Substitutions in a nanobody against a DUF2442 domain-containing protein

Target, a DUF2442 domain-containing protein from the Terrabacteria group: MSSSIVHHPNSPPKATSARVSDEHLVVVLADGRELTVPLAWFDWLASAAPAQRVDLEIVEGGHGIWWPSLDDGLSVAGLMGVSEGD

Starting nanobody (VHH): QVQLVESGGGLVQAGGSLRLSCAASGFTFGNWWFAWYRQAPGKEREWVAAIFTGVGSTRYADSVKGRFTISRDNAKNTVYLQMNSLKPEDTAVYYCNVAEDQGNRFSKMYWGQGTQVTVSA

Predicted complex (target, then binder):
Amino acid sequence: MSSSIVHHPNSPPKATSARVSDEHLVVVLADGRELTVPLAWFDWLASAAPAQRVDLEIVEGGHGIWWPSLDDGLSVAGLMGVSEGD
Amino acid sequence: QVQLVESGGGLVQAGGSLRLSCAASGFTFGNWWFAWYRQAPGKEREWVAAIFTGVGSTRYADSVKGRFTISRDNAKNTVYLQMNSLKPEDTAVYYCNVAEDQGNRFSKMYWGQGTQVTVSA
Repeated sequence: MSSSIVHHPNSPPKATSARVSDEHLVVVLADGRELTVPLAWFDWLASAAPAQRVDLEIVEGGHGIWWPSLDDGLSVAGLMGVSEGD
Repeated sequence: QVQLVESGGGLVQAGGSLRLSCAASGFTFGNWWFAWYRQAPGKEREWVAAIFTGVGSTRYADSVKGRFTISRDNAKNTVYLQMNSLKPEDTAVYYCNVAEDQGNRFSKMYWGQGTQVTVSA
């Protein structure tokens, strides 16, 4: 087996984009998957005005989703139940 | 309150090296993402590298892989970006940022004021 099998922390998939509807957050991942979660899981996001919810950006090289007007965001690894290496 | 102070920028010839520092203060140790971004005149801000406070996992933009190394000194609460084999295209203001990682929540993003890196041909 090549040296590529070493004891590394898992590398979470990277987000390339995300979108928000009235009830869901959809995250598009670089590996071709889409992750859909209910907005209701995140009180701070679900209670925000619709204009604030759609005002998001992909940050940290695809590892985070940030809502500037809310001063808050989501970890892509956290949404998928994996750690960023902790 | 959280403060980030970048240093180590300057003028260097192509092929040269610089080491940037980001000294952080005003927060309690925990799980944090530290990252470097850069912005050249007339361009959008671009993510460069990131490091987590835990096991020290690192991530790099493709444009800098093999040339830049991000690292952290936990005792000094300082993050470094070692930049080798610099190119004129690396010319930019470099910003440090930090965010608290609480599992699936990514909160309280803070930015430094930036340090200029200029790479001459």

The site centred on two stretches of the target, Val59 to Trp66 and Asp72 to Ser75, along with Glu84 in a loop. The binder's CDR3 formed backbone hydrogen bonds to target Gly73 and Ser75, while aromatic side chains from CDR1, CDR2 and the framework lay against target Glu60, His63 and Glu84.

Nothing here was measured: the structures were predicted, and every outcome was inferred from them. Numbering is sequential along each chain and follows no antibody scheme. Each candidate was made from, and compared with, the best design so far, called the parent.

1. F52A, in CDR2, ranked worse than the parent. Binder Phe52 had rested against target Glu84, and alanine probably left that surface uncovered. No reliable complex was predicted, so the new contacts could not be read.

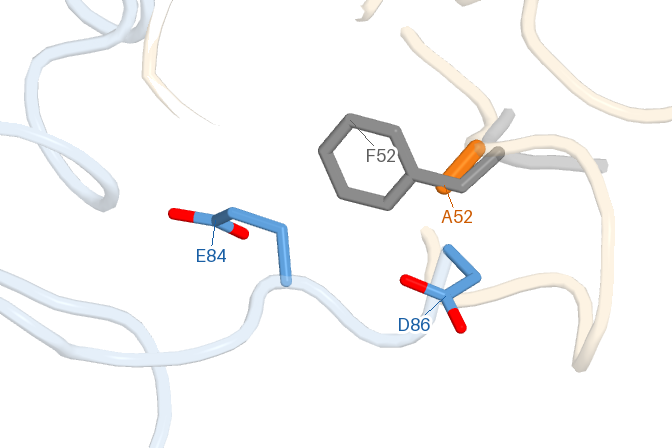
F52A beside target Glu84 and Asp86, with the old side chain gray, the new one orange and target residues blue. Dashes in these pictures mark polar contacts in a single prediction; the description keeps to bonds found in a majority of the models.

2. N104F with F106W, both in CDR3, ranked far worse. Binder Asn104 and Phe106 had supplied the backbone bonds to target Ser75 and Gly73, with the ring nestled among Val59, Gly64, Trp66 and Leu74. The candidate could not be placed confidently. Added bulk may have crowded the backbone pairing, though neither substitution was isolated.

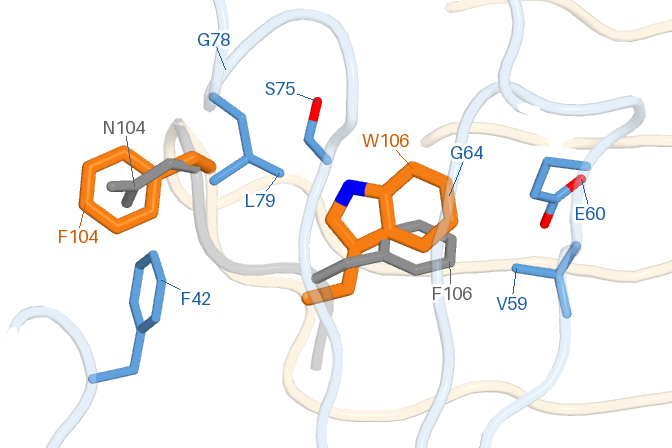
N104F and F106W with target Phe42, Val59, Gly64 and Ser75.

3. The CDR3 pair N97G and D101R gave a far worse ranking. Binder Asn97 had only grazed target Glu60, as Asp101 had Ser75 and Glu84. Such light contacts did not explain the drop, and there was no dependable new pose to inspect.

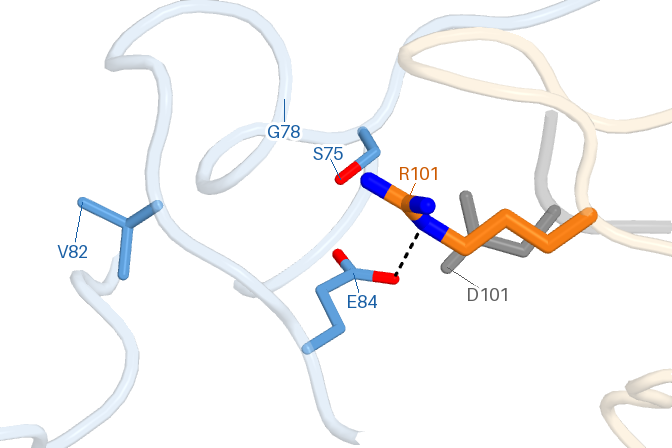
D101R near target Ser75, Gly78, Val82 and Glu84.

4. With S57G in CDR2 and N97H and F106Y in CDR3, the candidate ranked worse. Binder Ser57 and Asn97 had been marginal to the interface, whereas Phe106 was closely surrounded. A hydroxyl might have been awkward in that largely nonpolar setting, but the pose was uncertain and the effects could not be separated.

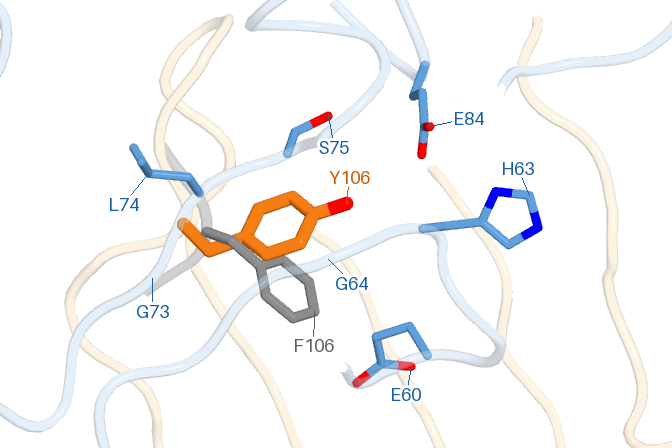
F106Y among target Glu60, His63, Gly64, Gly73 and Leu74.

5. G103L ranked worse. Binder Gly103 had brushed target Ser75 and Gly78, and the leucine version yielded no trustworthy complex. Glycine permits backbone angles that leucine disfavors, so the cost may have lain in the shape of CDR3.

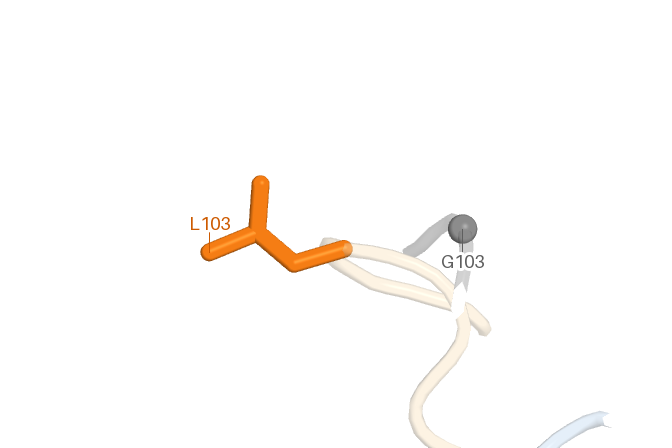
G103L, with no target residue close enough to be drawn.

6. Combining R59K in CDR2 with N104W and S107E in CDR3 led to a worse ranking. Binder Arg59 had lain against target Pro12 and His63, Asn104 had paired with Ser75, and Ser107 had skimmed Trp66 and Asp72. A new glutamate near that aspartate could have been repelled, although without a reliable pose this remained a guess.

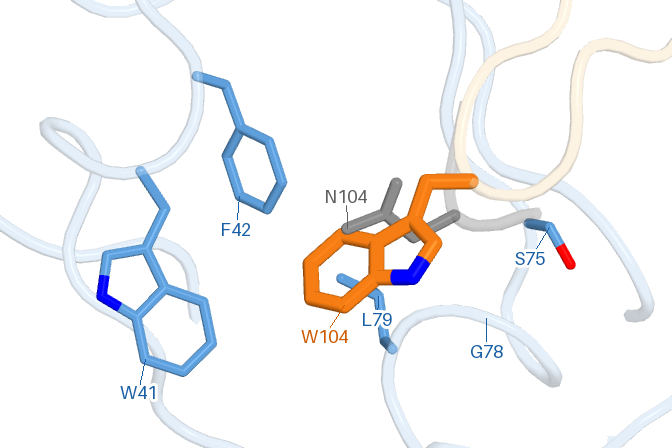
N104W with target Trp41, Phe42, Ser75, Gly78 and Leu79.

7. The candidate carrying W33N in CDR1 and V55A in CDR2 ranked far worse. Binder Trp33 had spanned target Glu60, His63 and Glu84, and Val55 had met Gly85. Both side chains shrank, plausibly giving up useful packing, and the prediction settled on no clear arrangement.

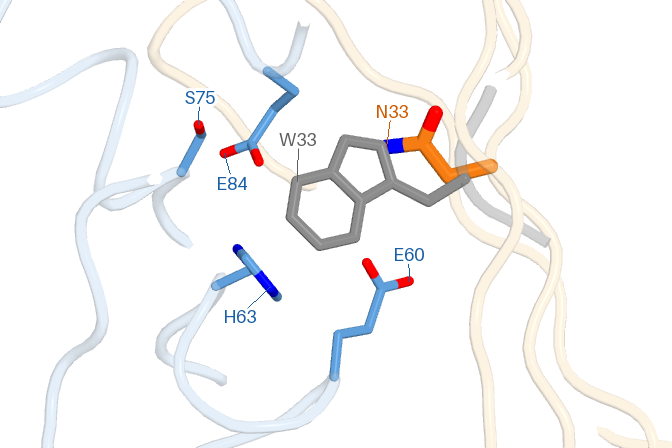
W33N facing target Glu60, His63, Ser75 and Glu84.

8. G103S, R105Y and K108D, all in CDR3, together ranked far worse. Binder Arg105 had leaned on target Trp44 and formed a salt bridge with Asp72, while Lys108 lay near Asp71. The new placement was unreliable, but removing positive charge and adding negative charge probably suited this acidic patch poorly.

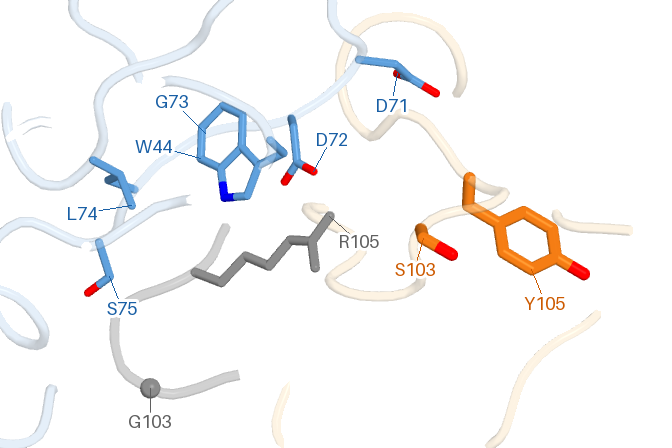
R105Y and G103S laid onto the parent's pose, with target Trp44, Asp71, Asp72 and Ser75.

9. R59F in CDR2, joined by N97Y and K108M in CDR3, ranked far worse. Of the original binder residues, only Arg59 had made substantial contact, with target Pro12 and His63. No convincing complex emerged, and the cause stayed unclear. The starting design was still the parent.

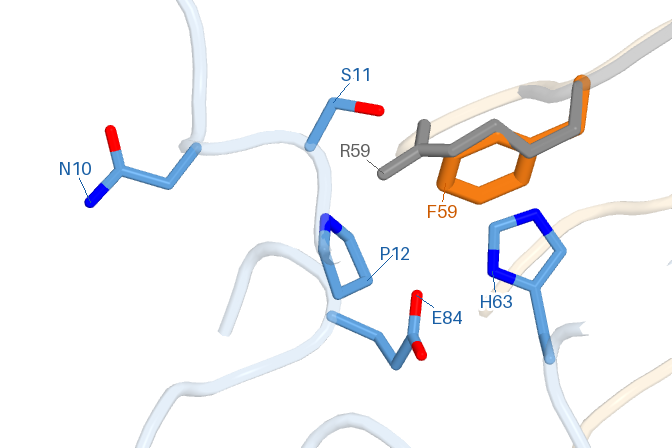
R59F laid onto the parent's pose, near target Pro12, His63 and Glu84.

10. A50F and R59S, both in CDR2, ranked far better, and this candidate became the parent. Binder Ala50 had hardly reached target Glu60, whereas Phe50 packed against Glu60, His63 and Glu84, apparently filling unused space. At binder position 59, packing on target Pro12 and His63 gave way to a serine hydrogen bond with His63. Binder Tyr37, already bonded to the backbone of target Glu60, gained a hydrogen bond to its side chain, and binder Phe106 traded contact with Glu60 for Ile65.

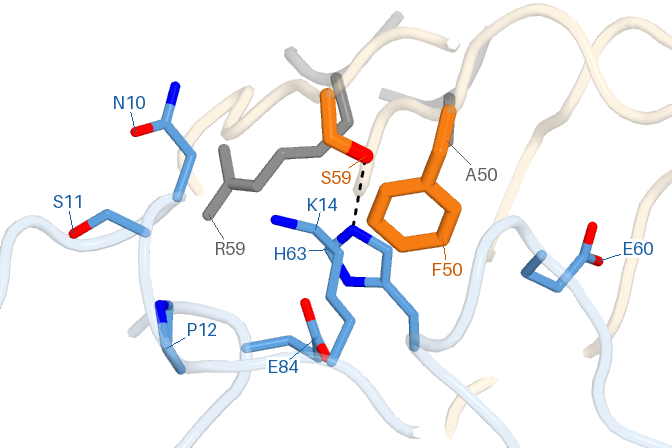
A50F and R59S with target Pro12, Lys14, Glu60, His63 and Glu84.

11. The reversion F50A, with Ser59 retained, ranked worse. Alanine again fell short of the target surface formed by Glu60, His63 and Glu84. Binder Trp33 lost contact with target Gly64 and Ser75, and binder Asn104 lost its backbone bond to Ser75. Binder Asp101 gained a hydrogen bond to that serine but sat close to the like charge of Glu84. This isolated a benefit from Phe50, which may also have steadied neighboring contacts.

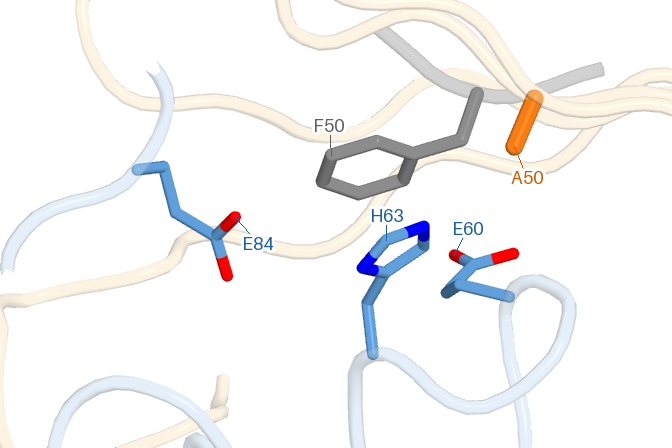
F50A opposite target Glu60, His63 and Glu84.

12. Pairing F50A with N104P produced a worse ranking. Binder Pro104 kept the backbone bond to target Ser75 and packed against Phe42 and Gly78. However, the Phe50 packing was gone, along with some Trp33 contacts and the bond from binder Tyr37 to the target Glu60 side chain. The new contacts evidently did not compensate, and proline's own effect remained unresolved.

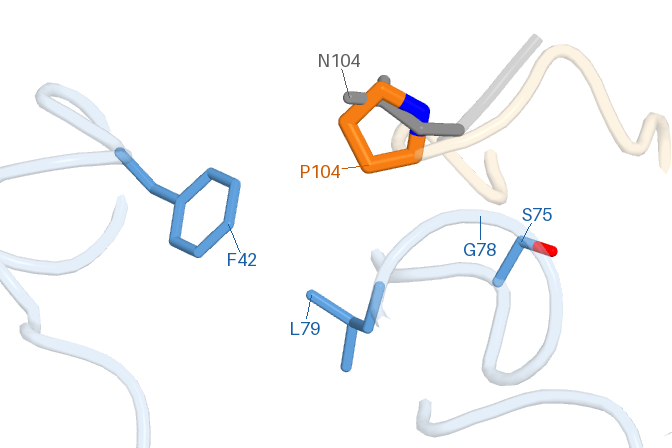
N104P beside target Phe42, Ser75, Gly78 and Leu79.

13. On its own, F106Y ranked worse. Binder Tyr106 preserved the backbone bond to target Gly73 and the packing on Val59, Trp66 and Leu74, but no longer met Gly64 or Ile65. Since tyrosine adds only a hydroxyl, extra length or polarity was the likely cost.

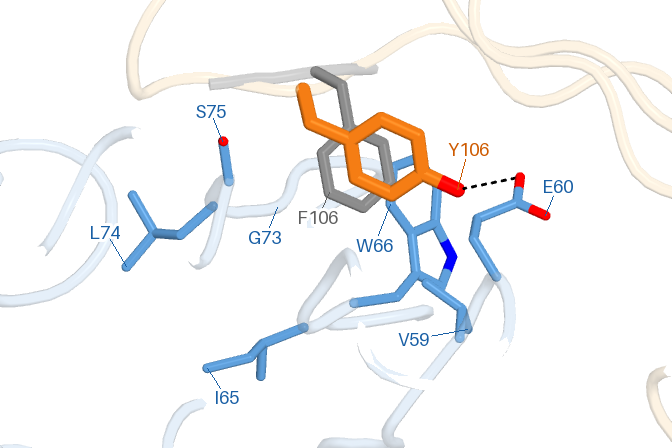
F106Y with target Val59, Ile65, Trp66, Gly73 and Leu74.

14. F106I ranked better and was carried forward. Binder Ile106 kept the backbone bond to target Gly73 and the packing on Trp66 and Leu74, and exchanged Val59, Gly64 and Ile65 for Ser75. As with tyrosine, binder Arg105 gained packing on target Asp72 and binder Tyr37 lost its bond to the Glu60 side chain, so those shifts could not explain the opposite outcomes. A compact, nonpolar side chain may simply have fitted better against these strands.

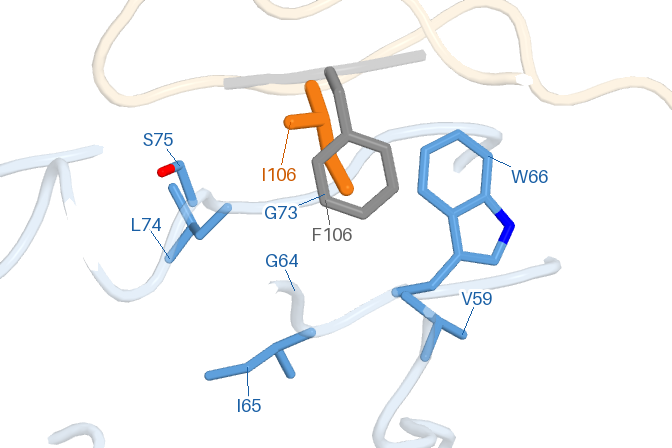
F106I among target Val59, Trp66, Gly73, Leu74 and Ser75.

15. A99S, in CDR3, ranked about level with the parent and was not kept. Both alanine and serine made only glancing contact with target Glu60. Binder Tyr37 and Asn97 gained hydrogen bonds to that glutamate without an evident benefit, perhaps because such bonds largely replace ones made with water.

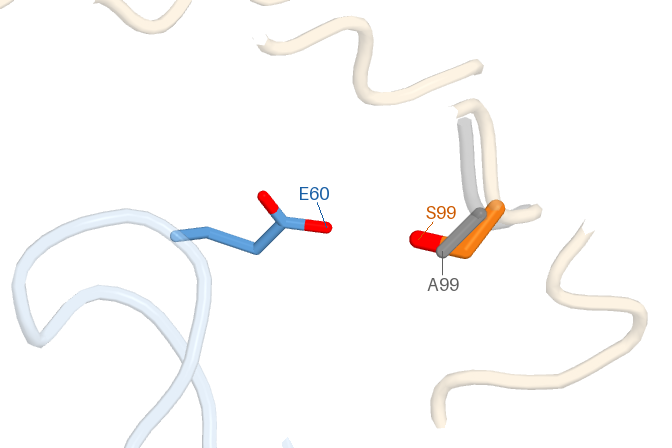
A99S next to target Glu60.

16. G54L in CDR2, with S107T and M109R in CDR3, ranked better, and all three were kept. Binder Arg109 retained methionine's packing on target Val59 and Trp66 and added a salt bridge to Glu60, a natural fit for a hydrocarbon stem with a charged tip. Binder Tyr37 regained its bond to the Glu60 side chain, while Arg105 lost its packing on target Asp72 but kept the salt bridge. Binder position 54 still had no steady contact, and 107 still only skimmed target Trp66 and Asp72. Arg109 was therefore the likeliest contributor, though it was never tested alone.

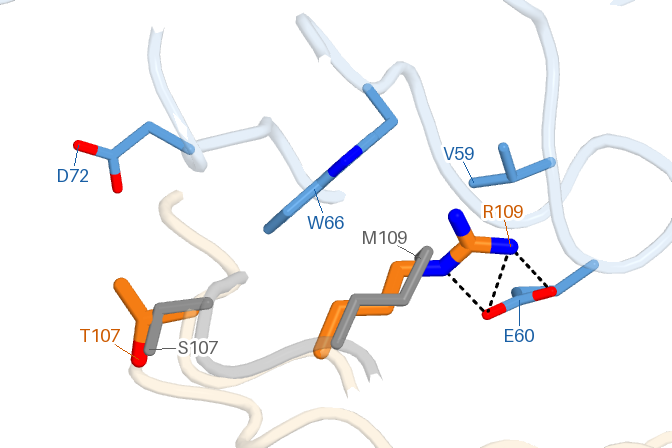
M109R and S107T with target Val59, Glu60, Trp66 and Asp72.

Candidate 16 was the best overall. It carried A50F, G54L, R59S, F106I, S107T and M109R, ranked far better than the start, and had a confidently predicted interface.

Final sequence: QVQLVESGGGLVQAGGSLRLSCAASGFTFGNWWFAWYRQAPGKEREWVAFIFTLVGSTSYADSVKGRFTISRDNAKNTVYLQMNSLKPEDTAVYYCNVAEDQGNRITKRYWGQGTQVTVSA

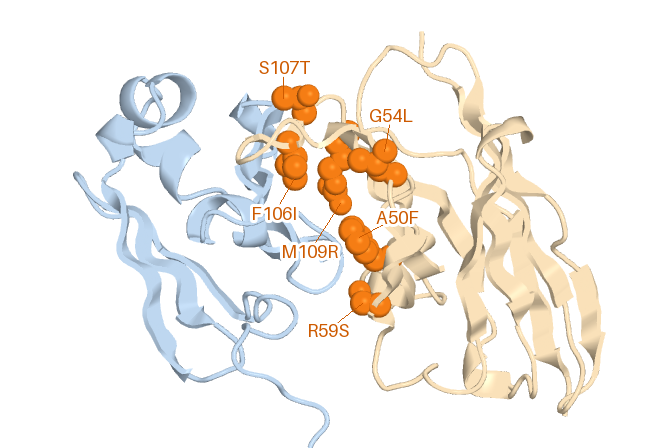
The whole final complex, with the target pale blue, the binder pale orange and side chains that differ from the start as orange spheres.

Against this target, the predictions favored aromatic cover over Glu60, His63 and Glu84, supplied by binder Trp33, Phe50 and Phe52. Single substitutions supported both phenylalanines. Around them, binder Tyr37 and Trp47 held target Glu60, Val55 met Gly85, and a small polar Ser59 bonded to His63.

In CDR3, the favored design paired the backbone of binder positions 104 and 106 with target Ser75 and Gly73. At 106, isoleucine was preferred to phenylalanine, and phenylalanine to tyrosine. Binder arginines at 105 and 109 each combined packing on a target tryptophan with a salt bridge, to Asp72 and Glu60 respectively.

The predictions disfavored alanine at binder position 50 or 52, leucine in place of Gly103, and tyrosine at 106. On the weaker evidence of combined substitutions, they also argued against shrinking Trp33, putting large aromatics at 104, and bringing negative charge toward target Asp71 and Asp72.